Designing a minibinder against a Bacteroidota acyl carrier protein

The target is an acyl carrier protein from Bacteroidota.

Target sequence: MDKSQKLDEVMALALSVPLEEINDDLAYQSIPEWDSMSHMVLMTELETAFGISIETDDMLEMNTMPKVREILQKYGVMQTN

Starting binder sequence: SKYKDLLKGMKIFLKVLDEKDGDEDEILDAFEDAVDELEEDEDIKKFAKKYVRVALAMVFPSPDKKAQKKKAKRDAKKYIAYLEAKVAAEDANN

Modelled complex:
């Protein structure tokens, strides 16, 4: 499965939004559905879906779609280009 | 399971929020002391501490500590409900 499509599906599920809301302008608190509680849900679902353990500082840095992809690349579960 | 481990940690966090006045560092210290007293694996303790550190960092850099604490309690209760639903689904599928 395409890793980028998998990420978008996890984002939509964790934030309880339609897949169409997942785009490069999406960021923490840019919509009411992405708040501190749903961020914890998102971290839980990302760790489960990708089978990784994300460090605290990285979880806090994952506050925009580009940053989410960048950090997942660091963990080897997202393509670089 | 991961959800059960997080649920244990988050319930301790909610209790600390109810009992402890203080800033982020004081709440975190009280939480970590409570978790360190548990008879659990060190990996489980680290896992719970990671998520509470994230939760605190997301709400506490604000000058209004009373509002921050109220928000932290509300968000912890919502996350606990999410975790309880996940645990119930795991148990129902066994």
């Amino acid at each position: 499965m395409d890793k980028s499509q998998k990420l978008d599906e996890v984002m939509a599920l964790a934030l309880s939004v339609p897949l169409e809301e997942i785009n490069d302008d999406l960021a923490y608190q840019s919509i009411p559905e992405w708040d501190s509680m749903s961020h914890m849900v998102l971290m839980t679902e990302l760790e489960t879906a990708f089978g990784i353990s994300i460090e605290t500082d990285d979880m806090l840095e994952m506050n925009t779609m580009p940053k989410v992809r960048e950090i997942l690349q660091k963990y080897g579960v997202m393509q670089t280009n | 399971s991961k959800y059960k481990d997080l649920l244990k940690g988050m319930k301790i966090f909610l209790k600390v929020l109810d009992e402890k006045d203080g800033d982020e560092d004081e709440i975190l210290d009280a939480f970590e002391d409570a978790v360190d007293e548990l008879e659990e694996d060190e990996d489980i303790k680290k896992f719970a501490k990671k998520y509470v550190r994230v939760a605190l960092a997301m709400v506490f850099p604000s000058p209004d500590k009373k509002a921050q604490k109220k928000k932290a309690k509300r968000d912890a209760k919502k996350y606990i409900a999410y975790l309880e639903a996940k645990v119930a689904a795991e148990d129902a599928n066994n």

All structures and binding outcomes here are computed predictions, with no measured affinities behind them.

Mutant 1. The substitutions are K2H/M58F. Binder K2, in helix 1, only grazes target T44, E47 and T48, while M58, in helix 3, packs against target Y28, S36 and H39. Predicted binding is about the same, so the starting sequence remains the working design. H2 makes no steady contact, and F58 keeps the methionine's partners while reaching target L60. This site appears to have room for an aromatic ring.

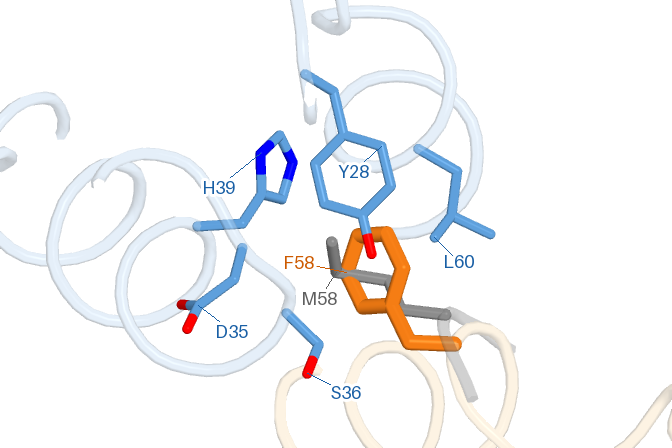
M58F near target Y28, S36, H39 and L60, with the old side chain gray, the new one orange and target residues blue. Each close-up shows one of several predicted models, with close polar atoms joined by dashes; a bond that most other predictions lack is treated as absent in the text.

Mutant 2. In L6Y/D75R, binder L6 of helix 1 barely reaches target T44, and D75 of helix 4 hydrogen-bonds to target S36 and rests against M37. The mutant is expected to be a much weaker binder and is dropped. No reliable bound arrangement emerges, so there are no new contacts to interpret. Both replacements are bulkier, and one reverses a charge; either could be responsible.

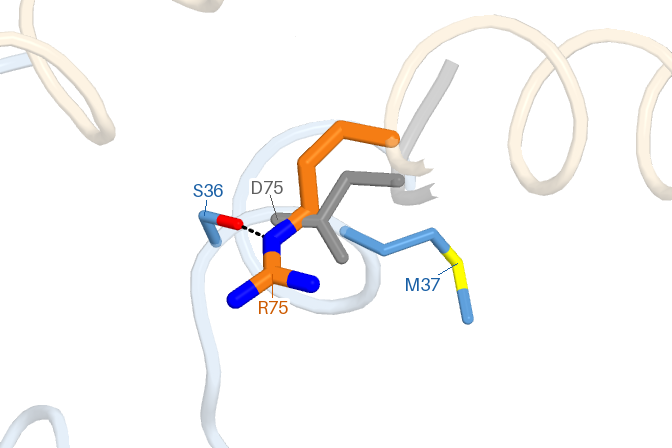
D75R beside target S36 and M37.

Mutant 3. L6K/R53E changes binder L6, at the fringe of target T44, and R53 of helix 3, which brushes target T56. This is a poorer predicted binder and is not kept. Yet K6 now packs on target T44, and E53 both packs on and hydrogen-bonds to T56. These added contacts do not explain the loss, which may arise within the binder's own fold.

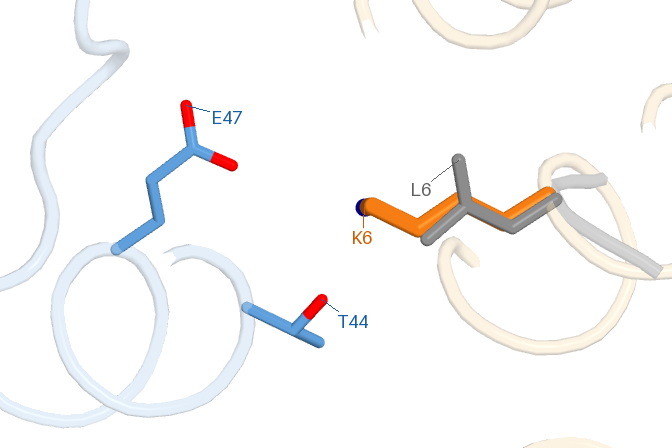
L6K beside target T44 and E47.

Mutant 4. P63G/K78M alters a binder loop proline with no steady target contact and a helix 4 lysine that lies against target M37. The mutant is expected to be a stronger binder and becomes the working design. G63 also stays clear of the target, M78 keeps the M37 contact, and binder V54 now packs on target M40. An uncharged, greasy side chain plausibly suits M37 better than lysine, but a more flexible loop may also contribute.

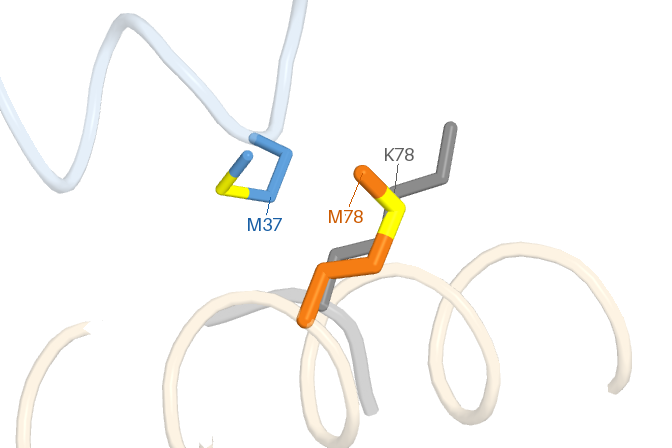
K78M beside target M37.

Mutant 5. K50R/Y51W changes neighbors in helix 3. Binder K50 forms a salt bridge with target E47, hydrogen-bonds to S53 and the I54 backbone, and packs on M59. Binder Y51 lies against target M40, M43, T44, E47 and M59, hydrogen-bonding to E47 and the backbone of M43 and T44. The result is a far poorer predicted binder, and it is discarded. R50 retains the E47 and I54 links and adds a backbone hydrogen bond with target T56, but loses S53 and M59. W51 keeps most of the packing and none of the hydrogen bonds. The missing tyrosine hydroxyl is a likely cause, though arginine may share the blame.

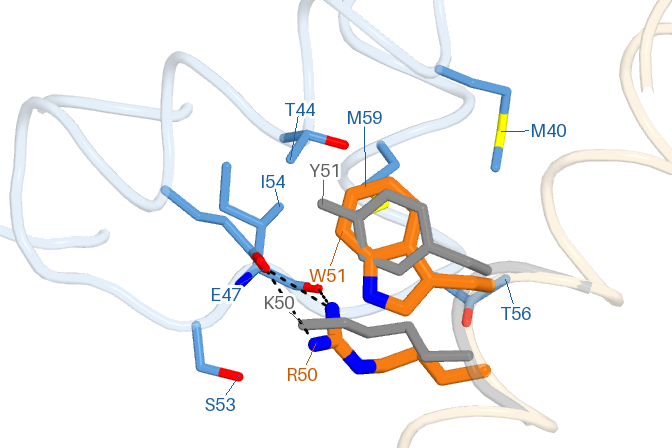
K50R/Y51W among target M40, T44, E47, S53, I54, T56 and M59.

Mutant 6. R53E now appears alone, replacing the binder arginine that skims target T56. Predicted binding is essentially unchanged, and the working design stands. E53 hydrogen-bonds to target T56, apparently to little benefit, perhaps because an exposed hydrogen bond merely replaces one to water. This points to L6K as the likelier liability in mutant 3.

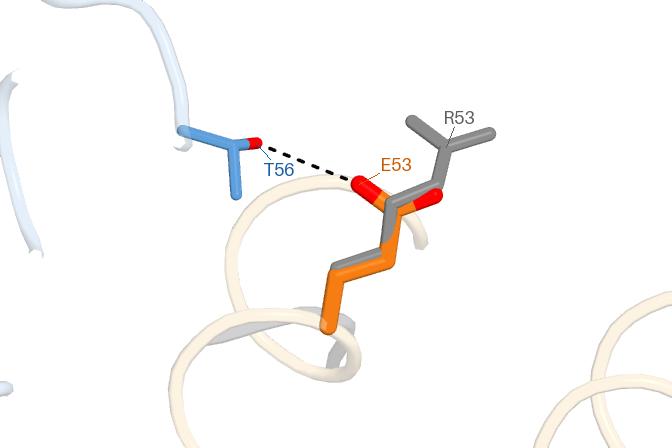
R53E beside target T56.

Mutant 7. L6I exchanges the binder leucine at the edge of target T44 for its isomer. The mutant is expected to be a weaker binder and is set aside. I6 has equally little contact with T44. Elsewhere, binder K2 gains a salt bridge to target E47, while Y51 loses its hydrogen bond to the target's M43 backbone. Since tyrosine, lysine and isoleucine here all accompany losses, leucine's particular shape may help position the binding helices.

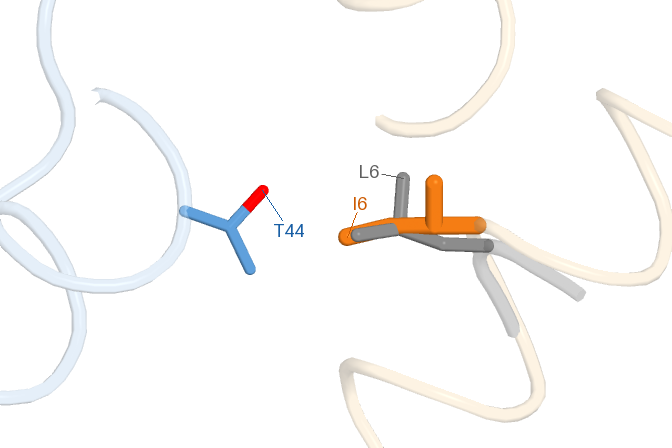
L6I beside target T44.

Mutant 8. R53L/Y82R replaces binder R53, marginally in touch with target T56, and Y82 of helix 4, which packs on target V41 and T44 and hydrogen-bonds to E45. This is a much poorer predicted binder and is not carried forward. Its placement on the target is too uncertain to assign contacts. Position 53 has already tolerated glutamate, so suspicion falls on losing the tyrosine ring, although leucine is not tested alone.

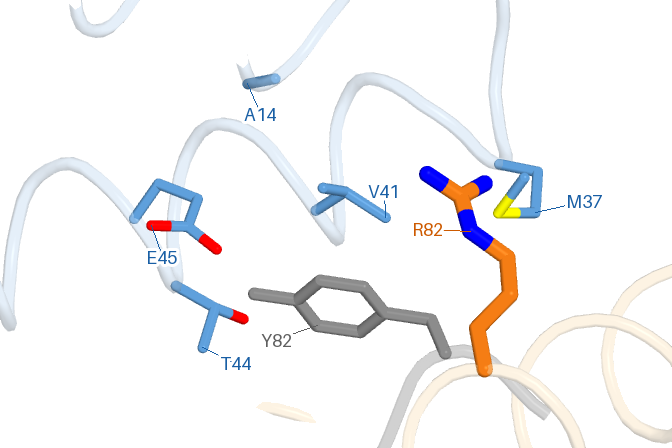
Y82R, overlaid on the earlier design's pose, with target A14, M37, V41, T44 and E45.

Mutant 9. The substitutions are K46D/A55L/Y79F. In helix 3, binder K46 has no steady target contact and A55 touches target M40; in helix 4, Y79 packs on target M40 and V41 and hydrogen-bonds to T44. The mutant is a better predicted binder, and all three substitutions enter the working design. D46 stays off the target, L55 packs on M40, and F79 retains the packing without the hydrogen bond. Binder K50 gains contact with target E55 and T56, and binder M58 trades target L60 for M40. A fuller nonpolar enclosure of M40 is a reasonable explanation, but no substitution can be credited individually.

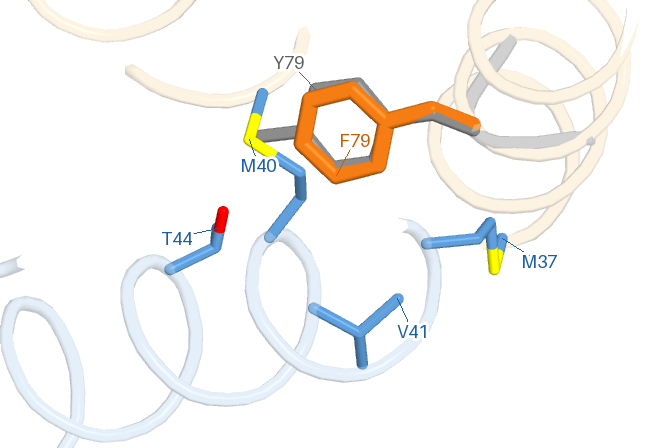
Y79F among target M37, M40, V41 and T44.

Mutant 10. Y51K changes only the binder tyrosine that packs among target M40, M43, T44, E47 and M59 and hydrogen-bonds to E47 and the helix backbone. It is expected to be a far weaker binder and is dropped. K51 touches target M40 and M59, hydrogen-bonds to T44 and forms a salt bridge with E47, but loses M43. Binder K50 gives up its own E47 salt bridge and its packing on target E55 and T56. A slender lysine probably cannot fill the ring's space, and seems to compete with its neighbor for the same acid.

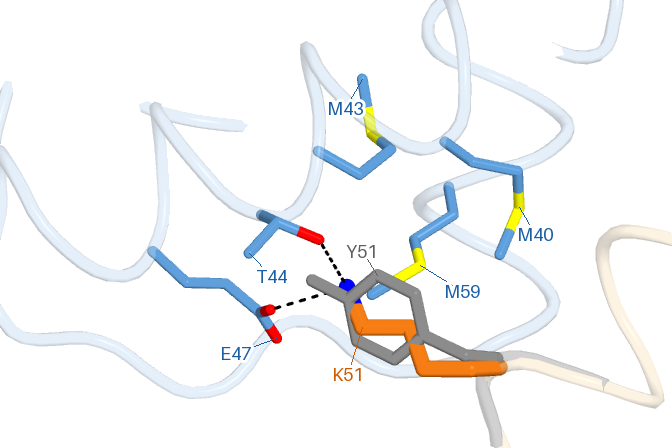
Y51K among target M40, M43, T44, E47 and M59.

Mutant 11. Y51K/D75Y/F79Y combines that substitution with changes at binder D75, which contacts target S36 and M37, and F79, which covers target M40 and V41. The outcome is a much poorer predicted binder, so the working design is retained. No dependable complex is modelled. Y51K alone already causes a large predicted loss, so little can be concluded about the other two substitutions.

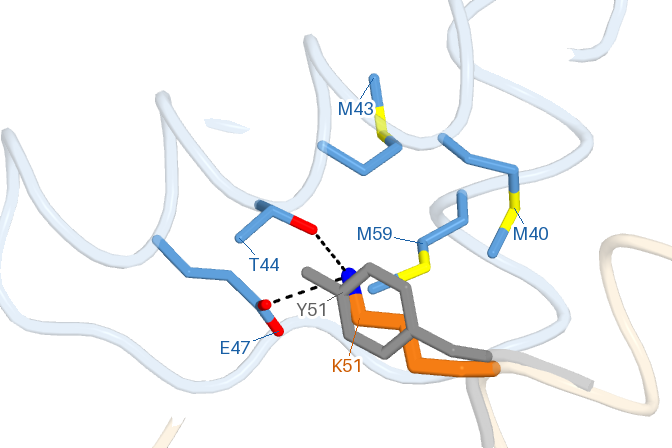
Y51K with target M40, M43, T44, E47 and M59.

Mutant 12. F47L replaces a binder phenylalanine in helix 3 that only just reaches target E47. The mutant is expected to be a stronger binder and takes over as the working design. L47 makes similarly faint contact, but in helix 1, binder K2 gains a salt bridge to target E47 and Y3 a hydrogen bond to target E45. The benefit is probably indirect, with the smaller side chain letting helix 1 settle against the target.

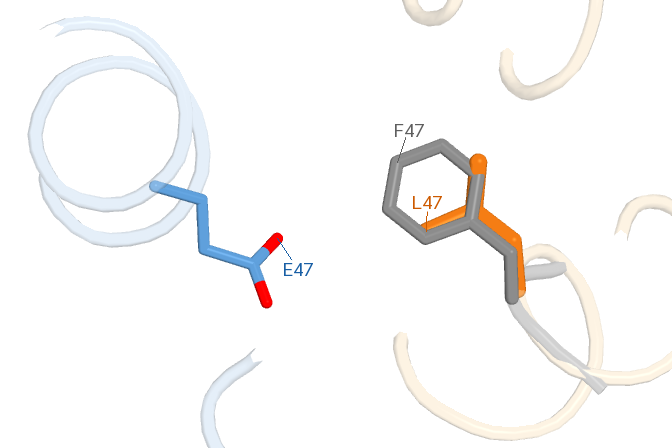
Binder F47L beside target E47.

Mutant 13. In K50E/A57G/F79I, binder K50 pairs with target E47 and contacts the stretch from S53 to T56 as well as M59. Binder A57 packs on target L60, and F79 on target M40 and V41. This far poorer predicted binder is discarded. E50 and G57 barely reach target T56 and L60, respectively, and I79 shifts to target M37 and M40. Binder Y51 loses target M43 and rearranges its hydrogen bonds. Placing an acid near target E47 and E55 probably causes repulsion, while glycine may loosen helix 3; their shares cannot be separated.

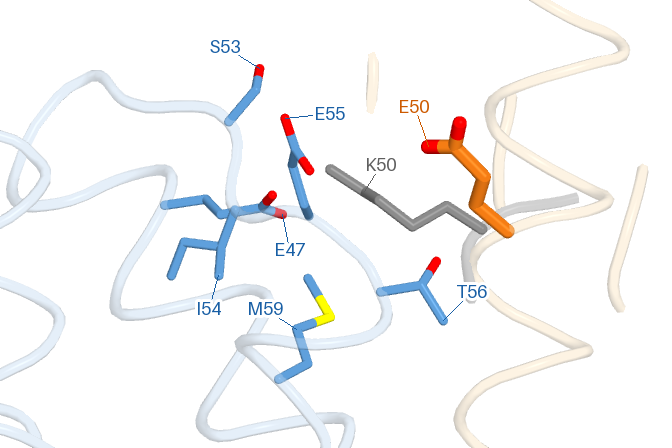
K50E among target E47, S53, I54, E55, T56 and M59.

Mutant 14. M58Q/Y82M alters binder M58, which packs on target Y28, S36, H39 and M40, and Y82, which lies along target V41, T44 and E45 and hydrogen-bonds to E45. The mutant is expected to be a weaker binder and is not kept. Q58 gains a hydrogen bond to the target's S36 backbone but loses Y28 and M40, and M82 retains only V41. Binder V54 also leaves target M40. Reduced nonpolar coverage at either site could account for the result.

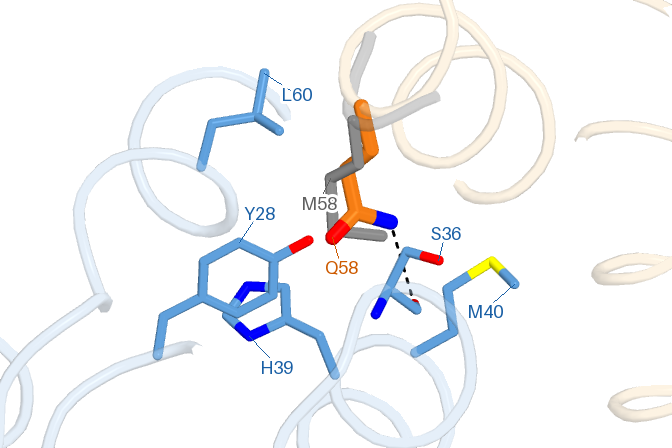
M58Q among target Y28, S36, H39, M40 and L60.

Mutant 15. M58L replaces the same binder methionine, set against target Y28, S36, H39 and M40. It is a comparable predicted binder, and the working design keeps methionine. L58 holds target Y28, S36 and H39 and exchanges M40 for L60. Together with mutant 1, this suggests that hydrophobic bulk matters more here than exact shape.

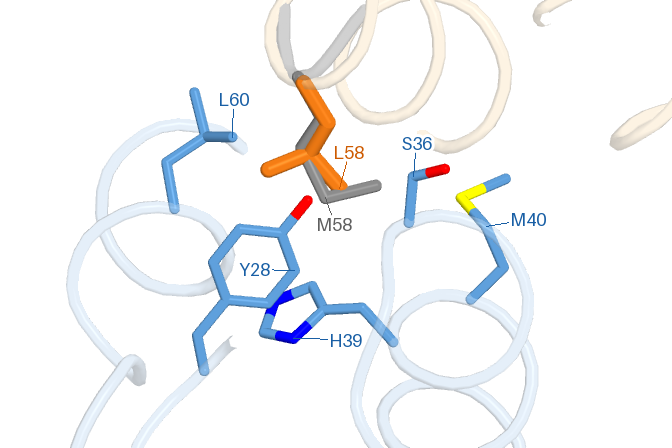
M58L among target Y28, S36, H39, M40 and L60.

Mutant 16. K50S/K86N removes binder K50, with its salt bridge to target E47 and contacts along the adjoining loop, and K86 of helix 4, which pairs with target E45. Predicted binding stays about level, leaving the working design unchanged. S50 hydrogen-bonds to target T56, and N86 has no steady contact. Binder V54 and M58 lose target M40, but binder K2 now packs on target E47 and hydrogen-bonds to S53 and the I52 backbone. K2 may be compensating for K50, and neither replaced lysine appears indispensable.

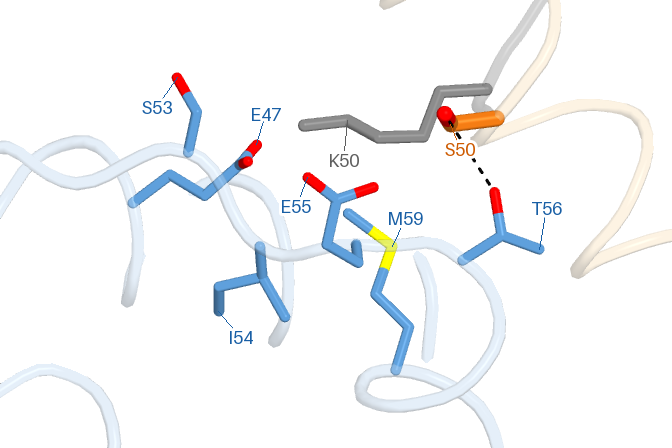
K50S among target E47, S53, I54, E55, T56 and M59.

The best design overall is mutant 12, which carries K46D/F47L/A55L/P63G/K78M/Y79F. It is expected to be a much stronger binder than the starting sequence, and its interface is modelled with confidence.

Final binder sequence: SKYKDLLKGMKIFLKVLDEKDGDEDEILDAFEDAVDELEEDEDIKDLAKKYVRVLLAMVFPSGDKKAQKKKAKRDAKMFIAYLEAKVAAEDANN

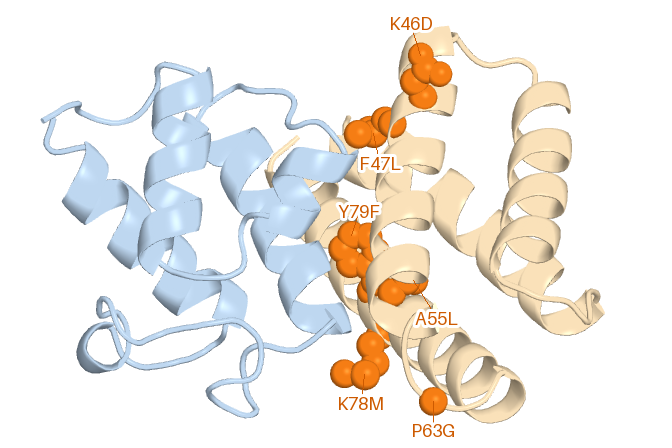
The final complex, with the target pale blue, the binder pale orange and side chains that differ from the start as orange spheres.

For this target, the predictions favor nonpolar coverage of a methionine-rich helical surface, bordered by polar contacts. Binder Y51 has the clearest support, supplying both a ring that packs among target M40, M43 and M59 and a hydrogen-bonding hydroxyl. Binder V54, L55, M78 and F79 give hydrophobic cover to target M37, M40 and V41, and A57 meets target L60. Binder position 58 accepts methionine, leucine or phenylalanine against target Y28, S36 and H39. Binder Y82, spanning target V41, T44 and E45, and D75, at target S36, are worth retaining, though neither is changed in isolation.

At the rim, binder K2, K50 and K86 complement target E47 and E45, with some apparent redundancy. Just off the interface, the predictions favor leucine at binder positions 6 and 47. They argue against lysine at binder position 51 and, less directly, against tryptophan there, an acid at 50, glycine at 57 or a polar residue at 58. An added hydrogen bond or salt bridge does not by itself imply stronger predicted binding, particularly when it comes at the expense of packing.